The target is a DUF4160 domain-containing protein from Desulfovibrionaceae, with this sequence: MGTIKRFGKVRLAVFGGEHGRAHFHLAGPGFQCSLDLETLEMLASDAPPAVLRQVREWARANHDVIMAAWEEWNE

The binder is an antibody Fv, numbered sequentially along each chain, and its starting sequence is: VH: EVQLVESGGGLVQPGKSLKLSCEASGFTFSIYDMHWVRQAPGRGLESVAYISSDGSTTKYADAVKGRFTVSRDNAKNLLFLQMNILKSEDTAMYYCARYFDTLDYWGQGTMVTVSS VL: DIQMTQSPSSLPASLGDRVTINCQASQDISDGLNWYQQKPGKAPKLLIYYADLLQDGVPSRFSGSGSGRDSSFTISSLESEDIGSYYCQQKYTLPVTFGPGTKLEIK

Co-folded model of the target and the binder:
Amino acid sequence: MGTIKRFGKVRLAVFGGEHGRAHFHLAGPGFQCSLDLETLEMLASDAPPAVLRQVREWARANHDVIMAAWEEWNE
Amino acid sequence: EVQLVESGGGLVQPGKSLKLSCEASGFTFSIYDMHWVRQAPGRGLESVAYISSDGSTTKYADAVKGRFTVSRDNAKNLLFLQMNILKSEDTAMYYCARYFDTLDYWGQGTMVTVSS
Amino acid sequence: DIQMTQSPSSLPASLGDRVTINCQASQDISDGLNWYQQKPGKAPKLLIYYADLLQDGVPSRFSGSGSGRDSSFTISSLESEDIGSYYCQQKYTLPVTFGPGTKLEIK
């Protein structure tokens, strides 16, 4: 599946072959991290706070899009 | 500082077993997935084993399936590779590498030579 | 599993040259591609992630591009410290796989 949404140079992505709790990946200049799909809590690493606010707002509004990608590639 | 130190390599005869260890320090080991990546002399890189941060998911290259087992002890910051039924084609430098979308930190490697 | 190829396998070049290494995947991998440099006797070092994002501490003469099946890696002006082998690696799906590598040498 790969990148499903861009916020400038920031990518929101879902990758295949992963297991465990449903999550997605963020990457941009100088950072990479992952967030829990349901709670939107940071699972690993770090990201700029402004990016996290923007991404969390979009992810709440688009939970079904992200979950569909996760289910297609990881369930 | 992030450090990964492999150990347990050596010379071993075909058909025998060897267990590699990797000791992690300088970061929260339990939140990172890990890979074992090998490189045969003069050859390219191959990820032979993957293990998720909590140990619940493992993946293997086809060439080692059924012979190698990756495991981890998060309380002790240790990653392991149990290598059984070793073959000459398993001869390589074995690296442990921390994974989060990229393999951003690698150990210095431990050499495994399988020869009669 | 996703198979990765690279071209060329060996690349002799002169200092100051612009060099380009190509990487191809057996299926669409979007921008799920990383590039690594390996100097002789050393572990690999991450240069580029998500096809075109430069890792911190990596000189700006390095760049990457591509999406889908085809990606490329470019050094805009070769320096002597850039000698080594270069590997692409897909992260689109587990298990991750590497290209066979490109050996960059001064001619």

Every structure and every binding outcome described here is a computed prediction, not a laboratory observation.

Begin with two changes made together: serine in place of heavy-chain Ile31, in CDR-H1, and phenylalanine in place of light-chain Tyr92, in CDR-L3. Ile31 makes only marginal contact with the target's Leu43 and Ala44. Tyr92 lies against the target's Met1, Gly2 and Trp73, hydrogen-bonds to the backbone of Met1, and pairs backbone to backbone with Gly16. Might this variant be expected to bind the target more poorly? No; it is predicted to bind better, and it becomes the running best. Phe92 keeps everything but the hydrogen bond to Met1, while Ser31 has no lasting contact. Perhaps a purely hydrophobic ring suits Met1 and Trp73 better, but the two changes came together, so neither can claim the gain.

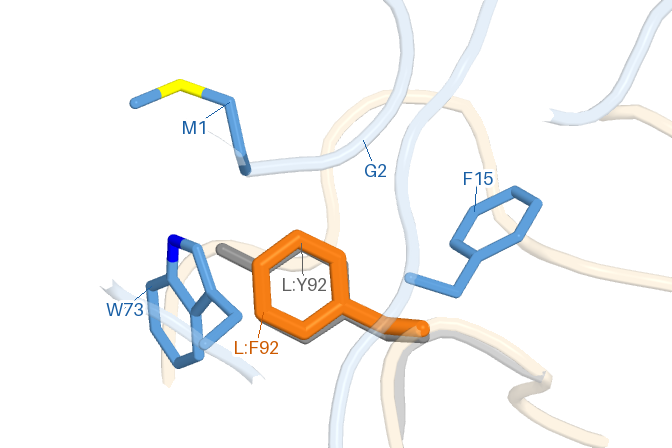
Phenylalanine in place of light-chain Tyr92, with the target's Met1, Gly2, Phe15 and Trp73; the old side chain is gray, the new one orange and the target's residues blue. Here and below, any dashes link polar atoms that lie close in one sampled model; some don't hold up in repeat predictions, and the text doesn't count them.

Next, take histidine in place of light-chain Asp31, in CDR-L1. The aspartate hydrogen-bonds to the target's Thr3 and forms salt bridges with its Arg6 and Arg11. Would you expect the change to loosen this binder's hold on the target? Yes, the hold is predicted to loosen, so the running best stands. His31 still hydrogen-bonds to Thr3 and rests against Arg11, but both salt bridges are gone. The likely reason is charge: histidine cannot offer the negative charge that two arginines attract.

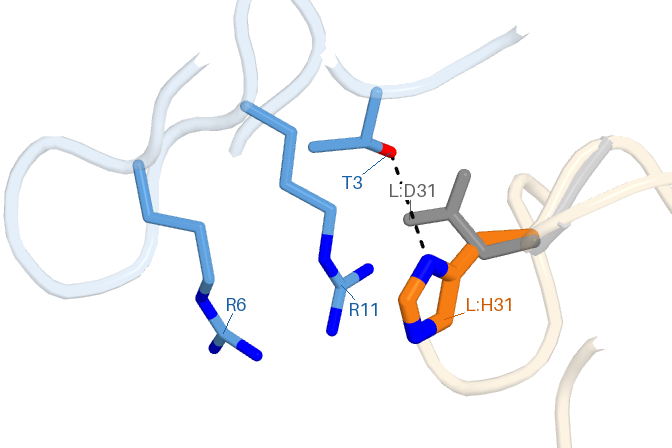
Histidine in place of light-chain Asp31, with the target's Thr3, Arg6 and Arg11.

One position along in the same loop, consider asparagine in place of light-chain Gly32. The glycine sits near the target's Phe15 and does little more than brush it. Would this leave the binder binding the target any differently from the running best? Yes, much more weakly, by prediction, and the change is dropped. Asn32 reaches Gly2, Thr3 and Phe15 only lightly, while contacts elsewhere disappear, including light-chain Lys91 against Phe15 and a hydrogen bond from heavy-chain Lys59 to the backbone of Gly17. A plausible reading is that there is little room here for a side chain.

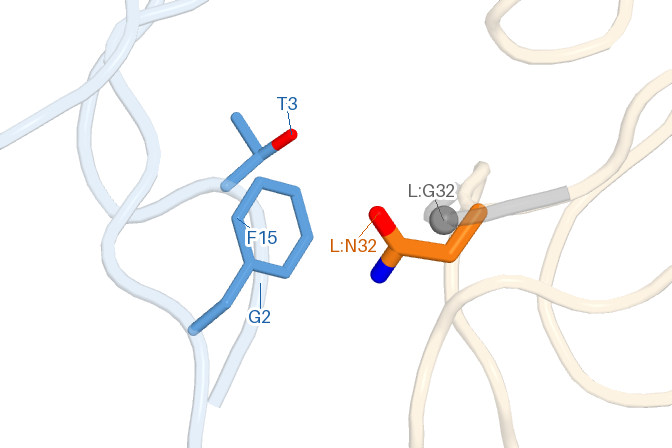
Asparagine in place of light-chain Gly32, with the target's Gly2, Thr3 and Phe15.

Now try tryptophan in place of light-chain Phe92, the ring resting on the target's Met1, Gly2 and Trp73. Might the variant be expected to bind the target more poorly? Yes, poorer binding is predicted, and the running best is kept. Trp92 repeats the contacts of Phe92 itself, yet light-chain Leu94 loses its backbone pairing with Gly16 and its contact with Gly17, and heavy-chain Lys59 loses its hydrogen bond to the backbone of Gly17. The larger ring may be nudging its neighbors out of place.

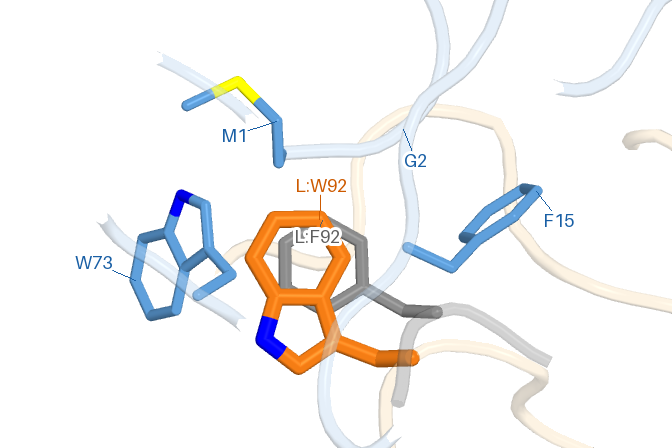
Tryptophan in place of light-chain Phe92, with the target's Met1, Gly2, Phe15 and Trp73.

In CDR-L2, picture threonine in place of light-chain Leu53. The leucine nestles against the target's Arg11, Ala27, Gly28 and Pro29. Would you expect this to loosen the binder's hold? Yes, and by a wide margin in the prediction; the change is not carried forward. The model cannot place Thr53 reliably, so its contacts are unknown. Still, threonine is smaller and more polar than leucine, and probably fills this largely nonpolar spot less well.

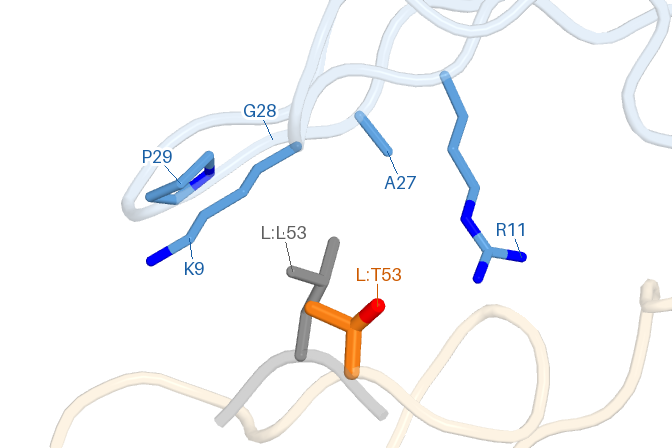
Threonine in place of light-chain Leu53, with the target's Lys9, Arg11, Ala27, Gly28 and Pro29.

What about lysine in place of light-chain Phe92, giving up the ring beside Met1, Gly2 and Trp73 for a long, charged chain? Would it leave the binder binding the target any differently from the running best? Yes, more weakly, according to the model, and Phe92 stays. Lys92 still touches Met1 and Trp73 and keeps the backbone pairing with Gly16, but loses Gly2. Leu94 and heavy-chain Lys59 lose the same contacts as in the tryptophan variant. A positive charge is probably a poor substitute for a ring among hydrophobic neighbors.

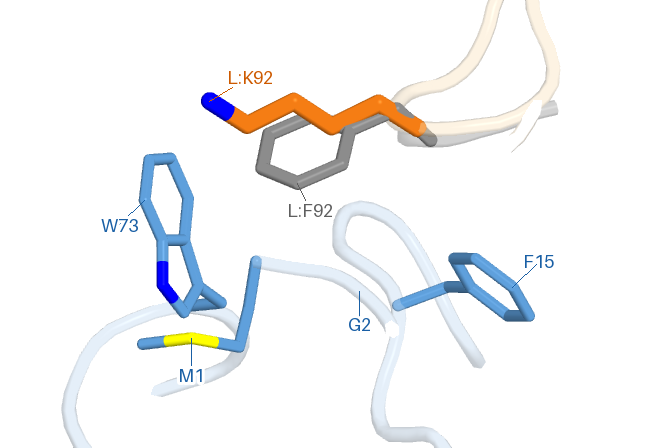
Lysine in place of light-chain Phe92, with the target's Met1, Gly2, Phe15 and Trp73.

Turn to glutamine in place of light-chain Tyr49, a framework residue. The tyrosine hydrogen-bonds to the backbone of the target's Gly28 and Gly30 and lies against its Gln32. Might this variant be expected to bind more poorly? Yes, poorer binding is expected from the prediction, and the running best is unchanged. Gln49 hydrogen-bonds to Gln32 but loses both backbone hydrogen bonds, and nearby Leu53 lets go of Arg11 and Pro29. Glutamine is polar but has no aromatic ring, so it probably cannot do both of tyrosine's jobs.

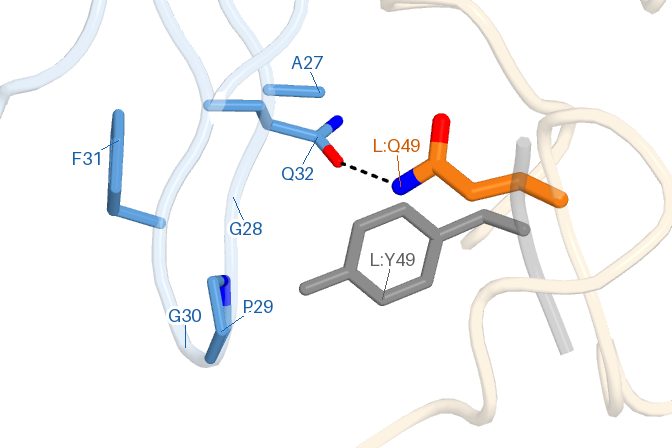
Glutamine in place of light-chain Tyr49, with the target's Ala27, Gly28, Pro29, Gly30, Phe31 and Gln32.

Here is a pair: phenylalanine in place of light-chain Tyr49, together with tryptophan in place of light-chain Asp56, in CDR-L2. Tyr49 holds the contacts just described, and Asp56 only grazes the target's Gly30. Would you expect the pair to loosen the binder's hold? Yes, severely, in the prediction, and both changes are discarded. Phe49 rests on Ala27 and Gln32 but, lacking a hydroxyl, has no hydrogen bonds to Gly28 and Gly30. Trp56 finds no lasting contact. The lost hydrogen bonds may matter, but the pair cannot show how much each change costs.

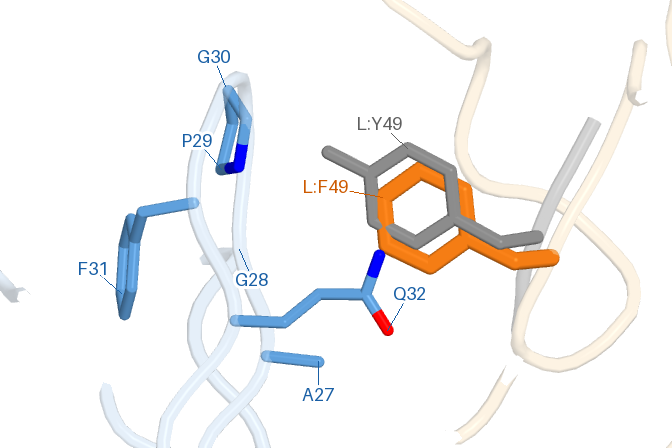
Phenylalanine in place of light-chain Tyr49, with the target's Ala27, Gly28, Pro29, Gly30, Phe31 and Gln32.

Consider serine in place of light-chain Asp31, which hydrogen-bonds to the target's Thr3 and bridges to Arg6 and Arg11. Would the binder now bind the target any differently from the running best? Yes, far more weakly, the model suggests, so the aspartate stays. Ser31 keeps the hydrogen bond to Thr3 but makes no salt bridge. As with histidine, the missing negative charge is the likely cause.

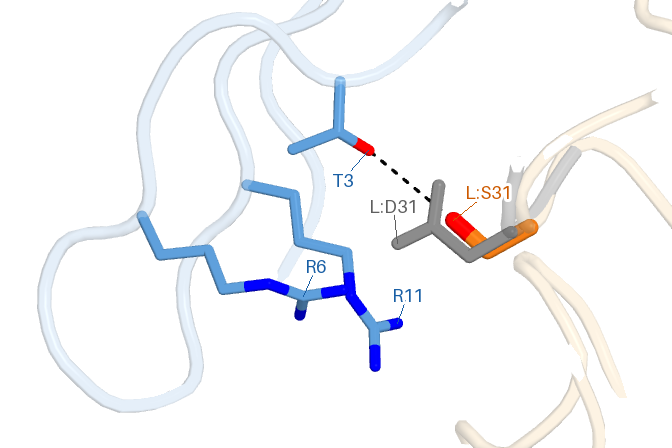
Serine in place of light-chain Asp31, with the target's Thr3, Arg6 and Arg11.

Over in CDR-H3, look at leucine in place of heavy-chain Phe100. The phenylalanine spreads across the target's Gln32, Cys33, Ser34, Ala44 and Ser45. Might the variant be expected to bind more poorly? No; it is predicted to bind better, and it becomes the new running best. Leu100 touches only Gln32, Cys33 and Ala44, but heavy-chain Thr102 gains a hydrogen bond to Gln32. Perhaps a smaller hydrophobic side chain lets the loop settle more comfortably, since the count of neighbors alone would not suggest a gain.

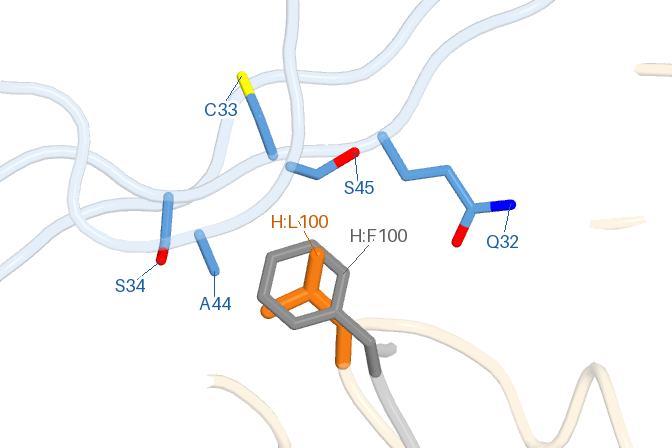
Leucine in place of heavy-chain Phe100, with the target's Gln32, Cys33, Ser34, Ala44 and Ser45.

Another pair, in CDR-L1: arginine in place of light-chain Ser30 and arginine in place of light-chain Asp31. Ser30 lightly meets the target's Met1, Gly2 and Thr3; in the running best, Asp31 hydrogen-bonds to Thr3 and bridges to Arg11. Would you expect the two to loosen the hold? Yes, drastically, by prediction, and neither is kept. Neither new side chain can be placed with confidence. Putting positive charge near the target's own arginines probably causes repulsion, though the separate shares of the two changes remain unknown.

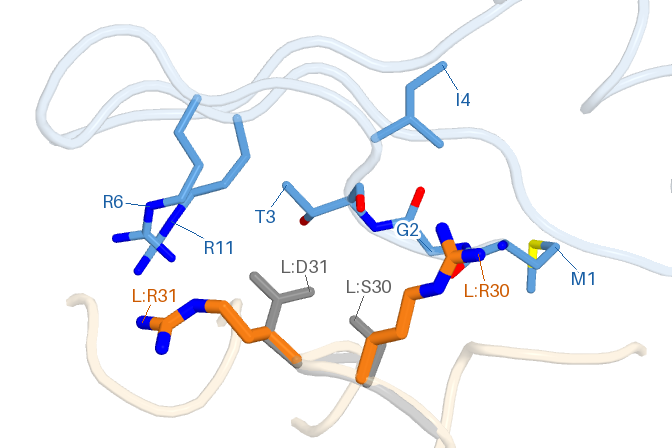
Arginine in place of light-chain Ser30 and of light-chain Asp31, with the variant laid onto the earlier design's pose and the target's Met1, Gly2, Thr3, Ile4, Arg6 and Arg11 drawn.

Next door to Leu100, take alanine in place of heavy-chain Asp101. The aspartate hydrogen-bonds to the target's His25 and rests against it. Would this leave the binder binding the target any differently from the running best? Yes, more strongly, in the model's estimate, and the alanine is carried forward. The bond to His25 is gone; Ala101 sits against Phe15 instead, and light-chain Tyr49 and Leu53 both gain contact with Ala27. A small nonpolar side chain may simply suit Phe15 better than a charged one.

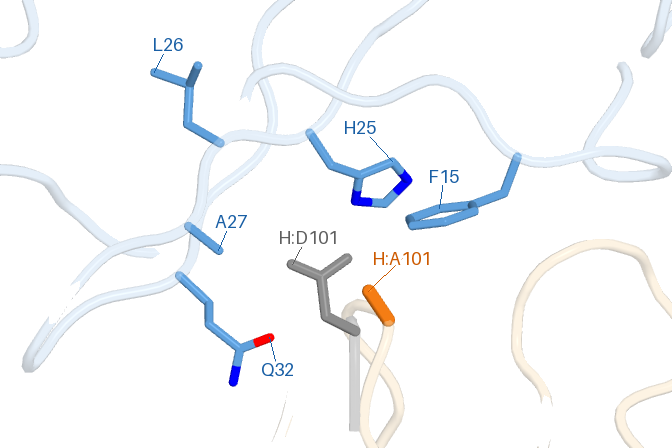
Alanine in place of heavy-chain Asp101, with the target's Phe15, His25, Leu26, Ala27 and Gln32.

Now asparagine in place of light-chain Asp31, nearly the same shape without the charge. The aspartate again holds Thr3, Arg6 and Arg11. Might this variant be expected to bind more poorly? Yes, poorer binding is predicted, and the running best stays. Asn31 keeps the hydrogen bond to Thr3 and loses both salt bridges. Because size hardly changes, charge is the natural explanation.

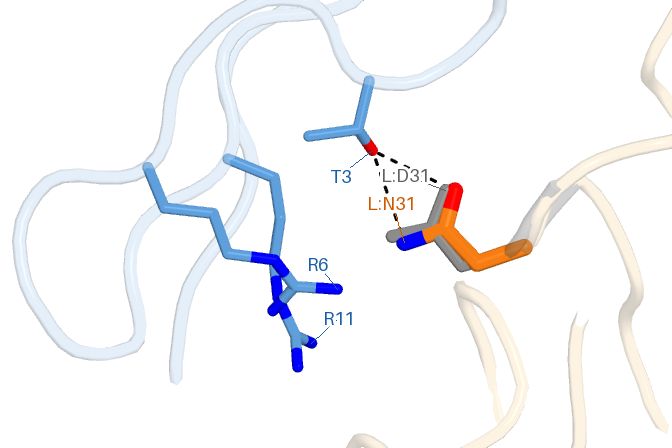
Asparagine in place of light-chain Asp31, with the target's Thr3, Arg6 and Arg11.

Try lysine in place of light-chain Leu53, which lies against the target's Arg11, Ala27, Gly28 and Pro29. Would you expect it to loosen the hold? Yes, greatly, in the prediction, and the leucine remains. Lys53 has no reliable modelled position. A positive charge close to Arg11 is likely unwelcome.

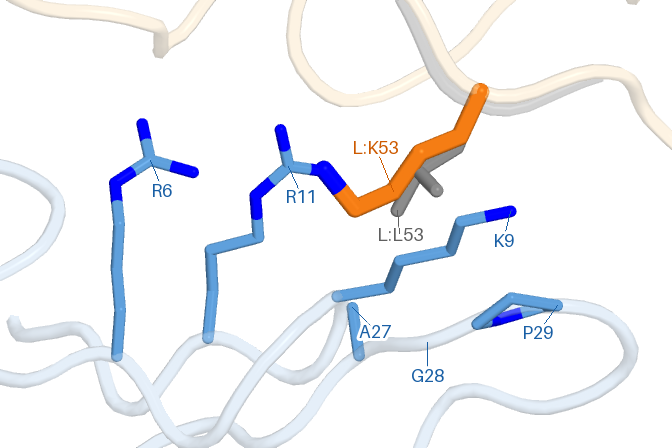
Lysine in place of light-chain Leu53, with the variant laid onto the earlier design's pose and the target's Arg6, Lys9, Arg11, Ala27, Gly28 and Pro29 drawn.

Look now at histidine in place of light-chain Gln55, in CDR-L2, where the glutamine only skims the target's Gln32. Would the binder bind the target any differently from the running best? No, essentially no differently, by prediction, so the running best is left as it was. His55 has no steady contact, which fits a position that contributed little to begin with.

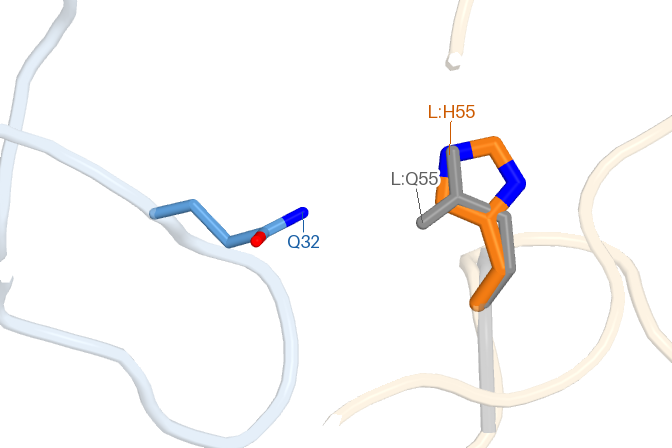
Histidine in place of light-chain Gln55, with the target's Gln32.

The overall best is therefore the variant that introduced heavy-chain Ala101, which also carries heavy-chain Ser31 and Leu100 and light-chain Phe92. It is predicted to bind far better than the starting design, and its sequence is: VH: EVQLVESGGGLVQPGKSLKLSCEASGFTFSSYDMHWVRQAPGRGLESVAYISSDGSTTKYADAVKGRFTVSRDNAKNLLFLQMNILKSEDTAMYYCARYLATLDYWGQGTMVTVSS VL: DIQMTQSPSSLPASLGDRVTINCQASQDISDGLNWYQQKPGKAPKLLIYYADLLQDGVPSRFSGSGSGRDSSFTISSLESEDIGSYYCQQKFTLPVTFGPGTKLEIK

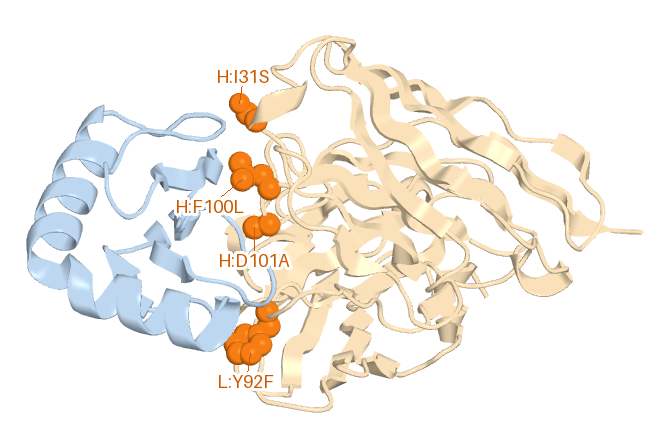
The whole final complex, with the target pale blue, the binder pale orange, and the side chains that differ from the start shown as orange spheres.

What, then, does this target want from a binder? The predictions favor a negative charge at light-chain position 31, facing Arg6 and Arg11: histidine, serine and asparagine all kept the hydrogen bond to Thr3 and still fared worse. Light-chain Asp52 also bridges to Arg11, though it was never varied. At light-chain 53, they favor a hydrophobic side chain such as leucine, not threonine or lysine. At light-chain 92, phenylalanine is preferred to tryptophan or lysine beside Met1 and Trp73; its advantage over tyrosine is less certain, having arrived together with heavy-chain Ser31. Tyrosine suits light-chain 49, where it combines a ring with hydrogen bonds to the backbone of Gly28 and Gly30, though the phenylalanine test there was blurred by a second change. Glycine is favored at light-chain 32 over asparagine, the only alternative tried. In CDR-H3, a modest hydrophobic leucine at 100 and a small alanine at 101 are preferred to phenylalanine and aspartate. Above all, the predictions favor avoiding added positive charge near the target's arginines, and bulk where the fit is already close.